# Editing a nanobody against a Butyrivibrio N-acetylglutamate synthase

The target is a GNAT-family N-acetylglutamate synthase from Butyrivibrio: MDIREADITDILEILRLIEASYTPYRDLIKDIDIPEYSYEEIHELLAESQSDIWIAVEKGKIVGMAAGTEFGPCSYHLKMMFVIGESQHRGVGSALLESFEKRGIERHYSLLTANYLDWAKWSGLFYKKHGYREYVAEDEKTCPDIKKQAEFLRKIGKLNNGDKHLIWKMKS

The starting nanobody, numbered sequentially: QVQLVESGGGLVQVGGSLRLSCVVSGSLFKEYIAGWYRQAPGKRREMVADIIGSGRADYAGSVKGRFTISRDNAKKTSYLQMNNVKPEDTGVYYCRLEYYLDYWGQGTQVTVSS

All structures and binding outcomes here are computed predictions, and none comes from an experiment.

## Trial 1: Ser27Thr, Ile52Val

Do Ser27Thr and Ile52Val weaken the binder's interaction with the target?

Prediction: No, the interaction tightens.

In the binder's CDR1 loop, Ser27 only grazes target Glu44, whereas Thr27 hydrogen-bonds to target Glu48 and rests against it. Threonine keeps the hydroxyl and adds a methyl, which may help seat it. In CDR2, the smaller Val52 retains contact with target Ile156. Neither edit is tested alone, and both enter the parent sequence, the best design so far.

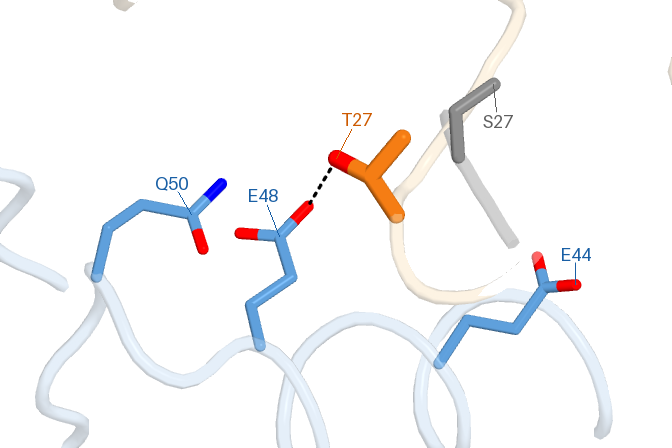
Ser27Thr near target Glu44, Glu48 and Gln50, with the old side chain gray, the new one orange and target residues blue. The close-ups each come from a single predicted structure, whose polar contacts are dashed; only those that persist from model to model count as bonds in the text.

## Trial 2: Val52Asn, Tyr99Phe, Asp102Glu

Is the variant with Val52Asn, Tyr99Phe and Asp102Glu an improvement on the parent sequence?

Prediction: No, a large step backward.

The variant cannot be placed reliably on the target. Asn52 puts a polar amide where valine meets target Ile156. In CDR3, Phe99 drops a hydroxyl near target Phe71 and Phe152, and Glu102 lengthens the acid that pairs with target Lys148. Any of these could be responsible.

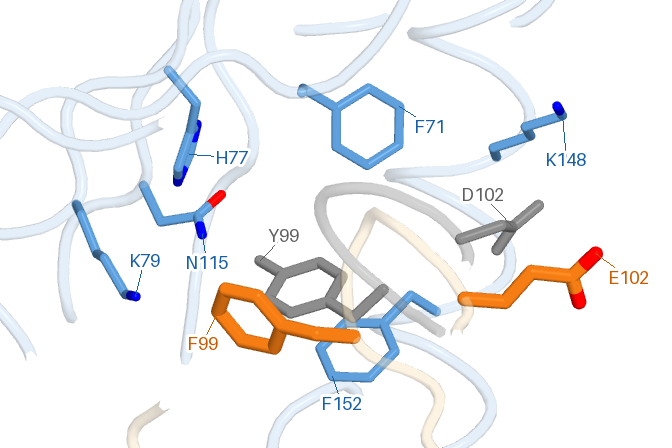
Tyr99Phe and Asp102Glu near target Phe71, Lys148 and Phe152.

## Trial 3: Gly26Asp, Arg56Trp, Tyr100Leu

Are Gly26Asp, Arg56Trp and Tyr100Leu harmful or helpful?

Prediction: Very harmful, apparently.

No dependable complex emerges. Asp26 brings negative charge toward target Glu48, and Trp56 replaces an arginine that hydrogen-bonds to the backbone of target Lys155. Leu100 removes a ring lying against target Thr69, Phe71, His77 and Lys79, probably covering less of that surface.

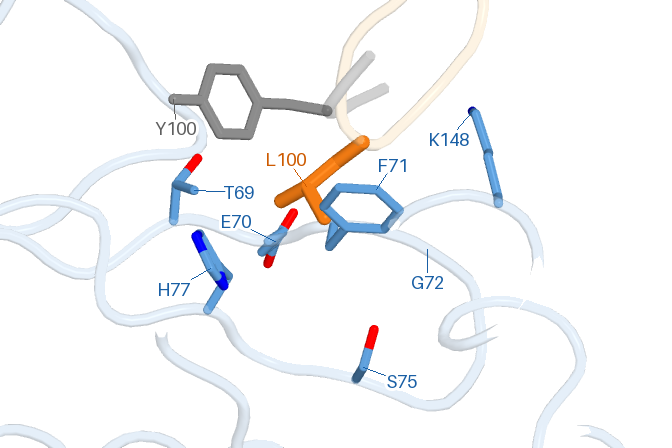
Tyr100Leu, overlaid on the parent's pose, near target Thr69, Phe71 and His77.

## Trial 4: Tyr32Phe, Tyr99Glu, Leu101Trp

How does binding fare with Tyr32Phe, Tyr99Glu and Leu101Trp?

Prediction: Impaired binding.

Phe32 lacks the hydroxyl that bonds to target Gln50. Glu99 still touches target Phe71 and Phe152, while Trp101 leaves target Gln50, Glu70 and Phe71 for Gly72 and Pro73. Binder Thr27 also loses target Glu48, so a loosened CDR1 may contribute.

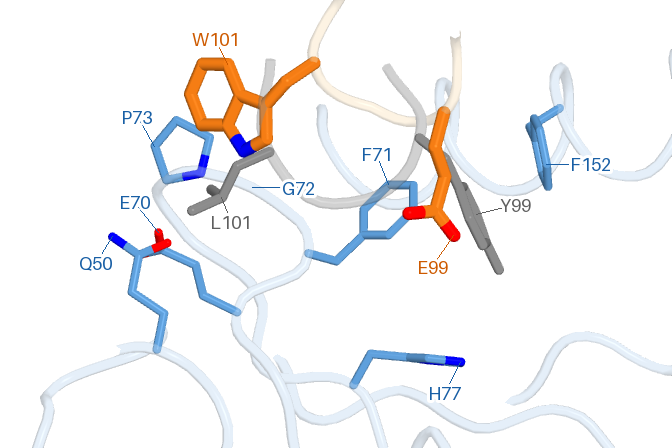
Leu101Trp and Tyr99Glu near target Phe71, Gly72, Pro73 and Phe152.

## Trial 5: Tyr32Phe, Tyr99His, Tyr100Lys

Do Tyr32Phe, Tyr99His and Tyr100Lys weaken the interaction?

Prediction: Yes, they weaken it greatly.

The binder's position becomes uncertain. Phe32 again cannot hydrogen-bond to target Gln50, and His99 offers target Phe71 and Phe152 a smaller ring. Lys100 substitutes a flexible, positive chain for a flat ring near target Lys79, plausibly a poor match in both shape and charge.

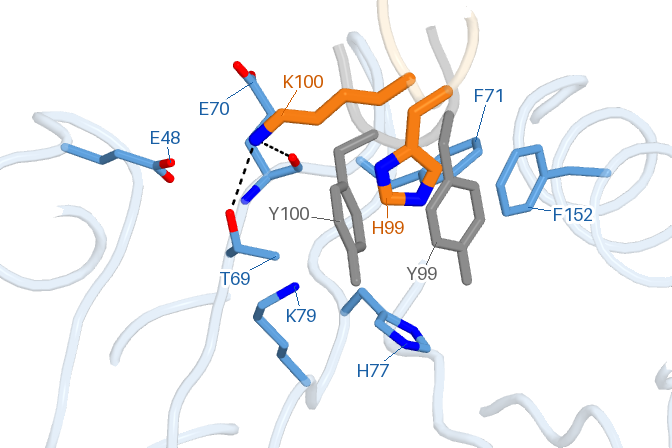
Tyr100Lys and Tyr99His near target Phe71, Lys79 and Phe152.

## Trial 6: Asp50Gln, Val52Phe, Leu101Ile

Do Asp50Gln, Val52Phe and Leu101Ile improve on the parent sequence?

Prediction: No, they set it far back.

With no trustworthy model of the complex, only the old contacts offer clues. Neutral Gln50 cannot keep the binder's salt bridge to target Lys155, and Phe52 may crowd target Ile156. Ile101 shifts a branch point beside target Gln50, Glu70 and Phe71.

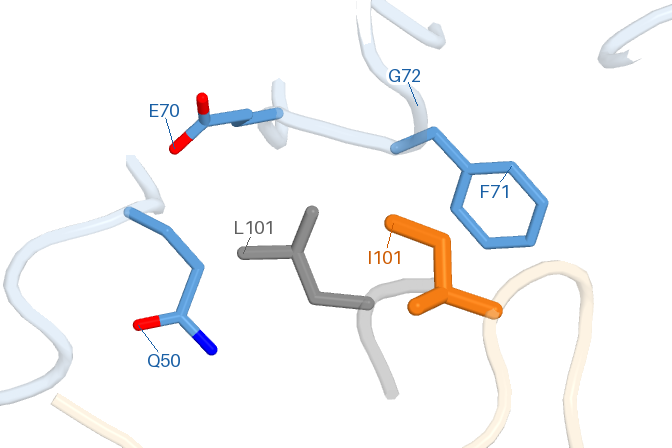
Leu101Ile near target Gln50, Glu70 and Phe71.

## Trial 7: Ile33Val, Arg56Tyr, Asp58Gly

Do Ile33Val, Arg56Tyr and Asp58Gly hurt or help?

Prediction: They appear to hurt.

The binding arrangement is unresolved, but all three positions face target Lys155. Val33 shortens a hydrophobic side chain that also meets target Phe152, Tyr56 replaces the arginine bonded to the lysine's backbone, and Gly58 removes a nearby acid. The edits may erode this patch together.

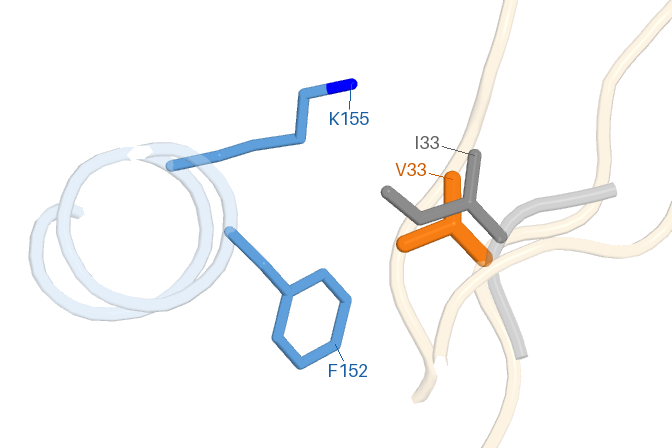
Ile33Val near target Phe152 and Lys155.

## Trial 8: Lys30Arg, Leu101Tyr, Tyr103Ile

What is the binding outcome of Lys30Arg, Leu101Tyr and Tyr103Ile?

Prediction: Improved binding.

Like lysine, Arg30 hydrogen-bonds to the backbone of target Glu36, lies against Tyr37 and forms a salt bridge with Glu41. Tyr101 moves to target Pro73, while Ile103 gives up a hydrogen bond to target Gln50.

Binder Tyr100 shifts toward target Gly72 and Pro73, and binder Glu98 regains a salt bridge to target Lys155. Similar shifts occur in trial 4, so they alone cannot explain the gain. All three edits join the parent sequence.

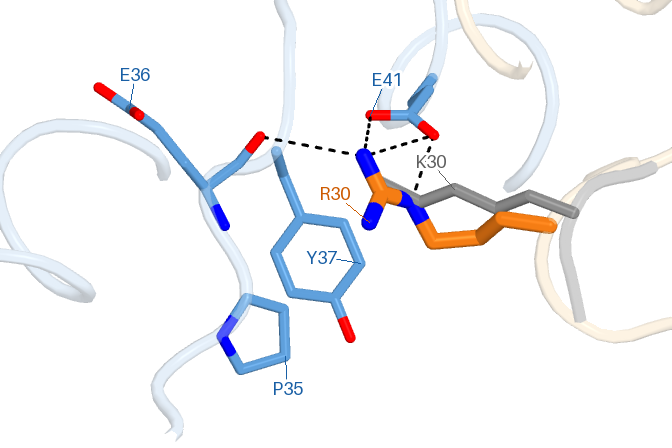
Lys30Arg near target Glu36, Tyr37 and Glu41.

## Trial 9: Thr27Tyr, Tyr99Leu, Tyr100His

Do Thr27Tyr, Tyr99Leu and Tyr100His loosen the binder's hold?

Prediction: Yes, severely.

No convincing placement is found. Tyr27 is much bulkier than the threonine bonded to target Glu48, and Leu99 changes the shape facing target Phe71 and Phe152. In the parent, Tyr100 spans target Phe71, Gly72, Pro73, Asp145 and Lys148, hydrogen-bonding to the last two. Histidine may be too short to do the same.

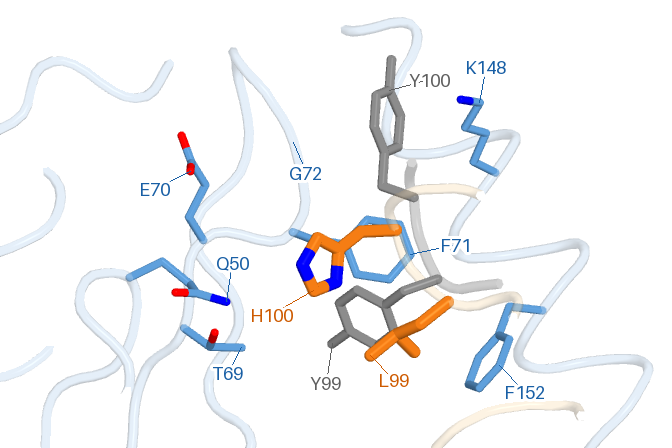
Tyr100His and Tyr99Leu near target Phe71, Lys148 and Phe152.

## Trial 10: Gly26His, Thr27His, Leu28Phe

Would Gly26His, Thr27His and Leu28Phe be an advance on the parent sequence?

Prediction: No, a major setback.

His26 merely brushes target Glu44. His27 touches target Glu44 and Glu48 but loses threonine's hydrogen bond. Phe28 reaches target Tyr37, Glu41, Leu45 and Lys79, yet lacks leucine's backbone hydrogen bond to Glu48. Binder Tyr100 also loses its backbone bond to target Lys148. Broader contact seemingly fails to repay the lost bonds.

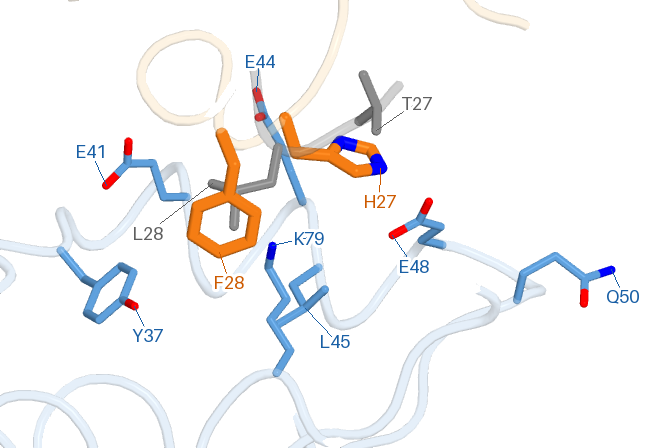
Leu28Phe and Thr27His near target Tyr37, Glu41, Leu45 and Glu48.

## Trial 11: Glu31Leu, Asp50Glu, Arg56Gln

Is the combination of Glu31Leu, Asp50Glu and Arg56Gln harmful or helpful?

Prediction: Strongly harmful, it seems.

Leu31 stays as marginal to the interface as glutamate, and Glu50 keeps the salt bridge to target Lys155. Gln56, however, loses the bond to that lysine's backbone. Binder Arg96 now sits near the same lysine, a possible repulsion, and binder Tyr100 slips off target Gly72 and Pro73.

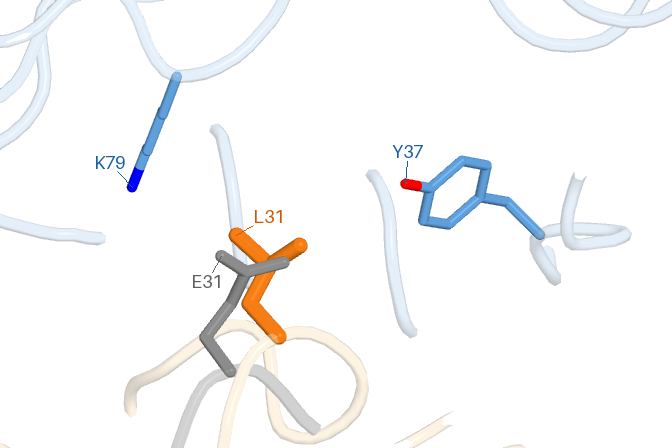
Glu31Leu near target Tyr37 and Lys79.

## Trial 12: Arg30Tyr, Glu31Asp, Arg56Leu

What becomes of binding with Arg30Tyr, Glu31Asp and Arg56Leu?

Prediction: Greatly impaired binding.

Asp31 gains a salt bridge to target Lys79. But uncharged Tyr30 forfeits arginine's hold on target Glu36, Tyr37 and Glu41, and Leu56 has no side-chain donor for the backbone of target Lys155. Losing both arginines probably outweighs the new pairing.

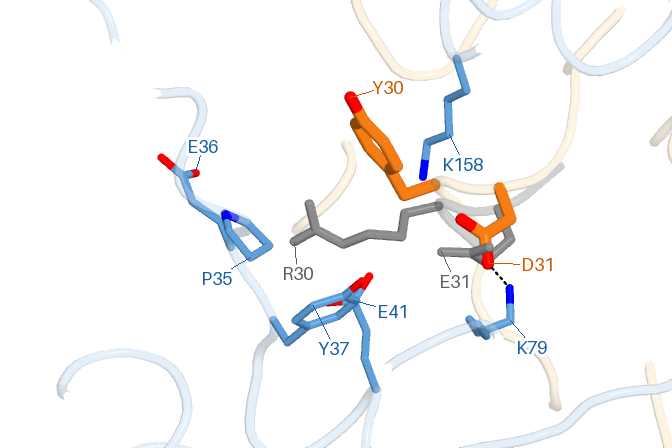
Arg30Tyr and Glu31Asp near target Glu36, Tyr37, Glu41 and Lys79.

## Trial 13: Arg30Leu, Glu98Ile, Tyr100Leu

Is the interaction weaker with Arg30Leu, Glu98Ile and Tyr100Leu?

Prediction: Yes, much weaker.

The complex cannot be modelled with confidence. Leu30 and Ile98 cannot form the salt bridges to target Glu41 and Lys155, respectively, and Leu100 lacks the hydroxyl available to target Asp145. The individual costs cannot be separated.

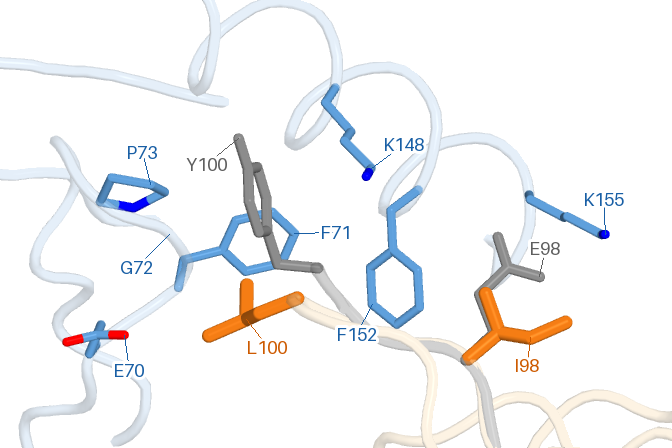
Tyr100Leu and Glu98Ile, overlaid on the parent's pose, near target Phe71, Lys148 and Lys155.

## Trial 14: Thr27Pro, Leu28Tyr

Does the variant with Thr27Pro and Leu28Tyr surpass the parent sequence?

Prediction: No, it falls far behind.

Its docking is unreliable. Both original residues hydrogen-bond to target Glu48. Proline has neither a hydroxyl nor a backbone NH and restricts the loop, while Tyr28 may be too large for leucine's place beside target Glu41.

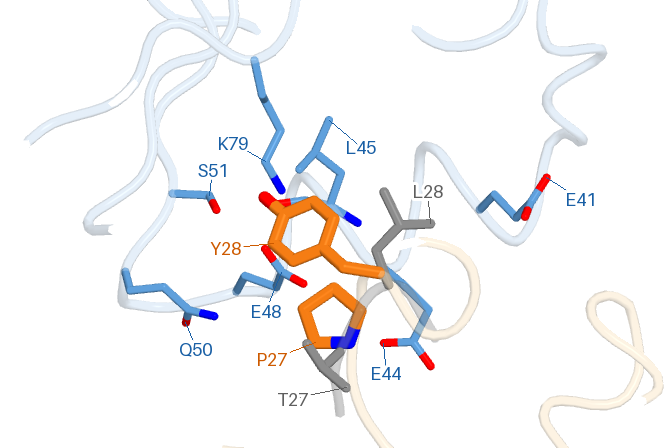
Leu28Tyr and Thr27Pro, overlaid on the parent's pose, near target Glu41, Leu45 and Glu48.

## Trial 15: Tyr32Trp, Glu98His, Tyr99Gln

Are Tyr32Trp, Glu98His and Tyr99Gln a hindrance or a help?

Prediction: A great help, apparently.

Trp32, like the tyrosine, only skims target Gln50. His98 surrenders the salt bridge to target Lys155, and Gln99 keeps target Phe152 but leaves Phe71. Elsewhere, binder Leu28 gains target Leu45 and binder Val52 gains target Lys155, although binder Glu31 nears the like-charged target Glu48.

The binder may settle more snugly, but these contacts do not explain so large a gain. All three edits pass into the parent sequence.

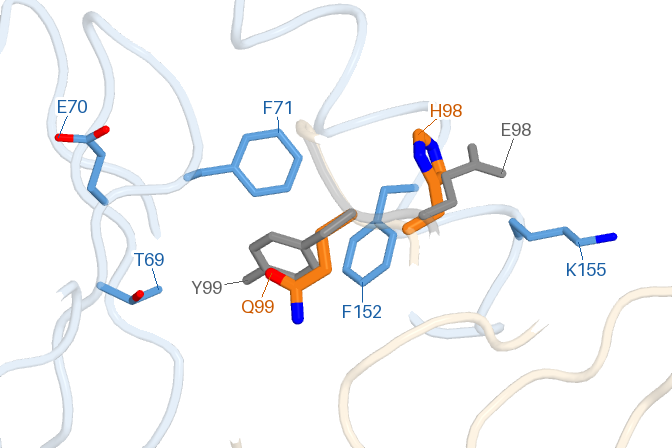
Tyr99Gln and Glu98His near target Phe71, Phe152 and Lys155.

## Trial 16: Gly26His, Glu31Val, Val52Phe

How do Gly26His, Glu31Val and Val52Phe affect binding?

Prediction: Severely impaired binding.

No credible binding mode appears. His26 adds bulk where glycine's backbone now bonds to target Glu44. Val31 removes an acid near target Glu48 but also its salt bridge to target Lys79. Phe52 may again be too big beside target Lys155 and Ile156.

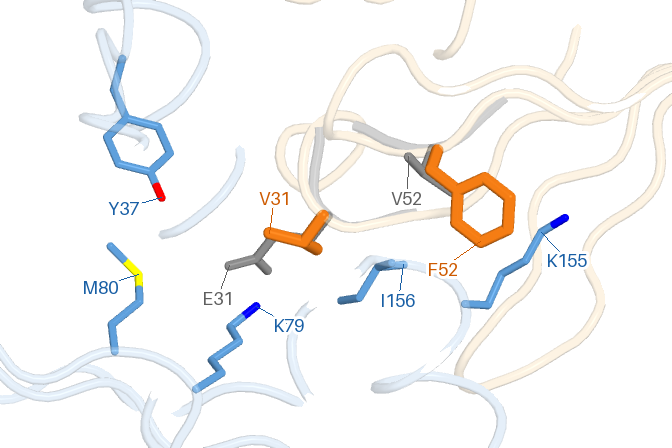
Glu31Val and Val52Phe, overlaid on the parent's pose, near target Lys79, Lys155 and Ile156.

## What does this target want from a binder?

The best design comes from trial 15 and carries Ser27Thr, Lys30Arg, Tyr32Trp, Ile52Val, Glu98His, Tyr99Gln, Leu101Tyr and Tyr103Ile. It has a confidently modelled interface and is predicted to bind far better than the start.

Its sequence: QVQLVESGGGLVQVGGSLRLSCVVSGTLFREWIAGWYRQAPGKRREMVADIVGSGRADYAGSVKGRFTISRDNAKKTSYLQMNNVKPEDTGVYYCRLHQYYDIWGQGTQVTVSS

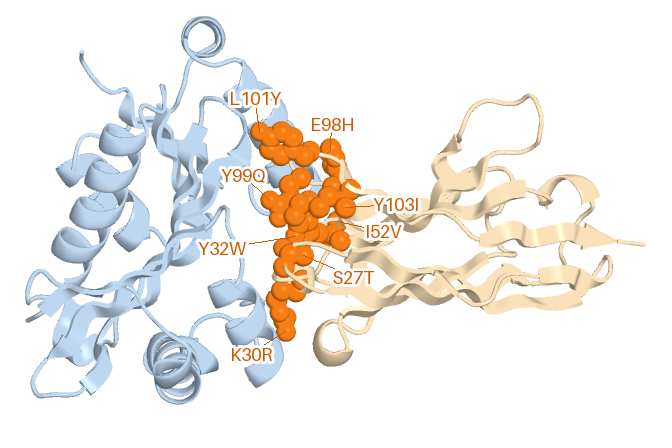
The whole final complex, with the target pale blue, the binder pale orange and side chains that differ from the start as orange spheres.

Because edits always come in groups, the preferences at single positions are inferences. Along the target's acidic stretch from Glu36 to Glu48, the predictions favor compact residues and positive charge. The binder's Gly26, Thr27 and Leu28 supply hydrogen bonds and a close fit, while Arg30 and framework Lys76 pair with target Glu41 and Glu44.

Around target Phe152, Lys155 and Ile156, they favor modest hydrophobic side chains at binder positions 33 and 52, acids at 50 and 58, and Arg56 to reach the target's backbone.

At target Phe71 to Pro73, they favor the binder's Tyr100, with Tyr101 alongside hydrogen-bonding to target Glu70. The binder needs neither an acid at 98 nor a ring at 99.

The predictions argue against bulky rings at binder positions 26 to 28 or 52, losing the positive charge at 30, and replacing Arg56 or Tyr100.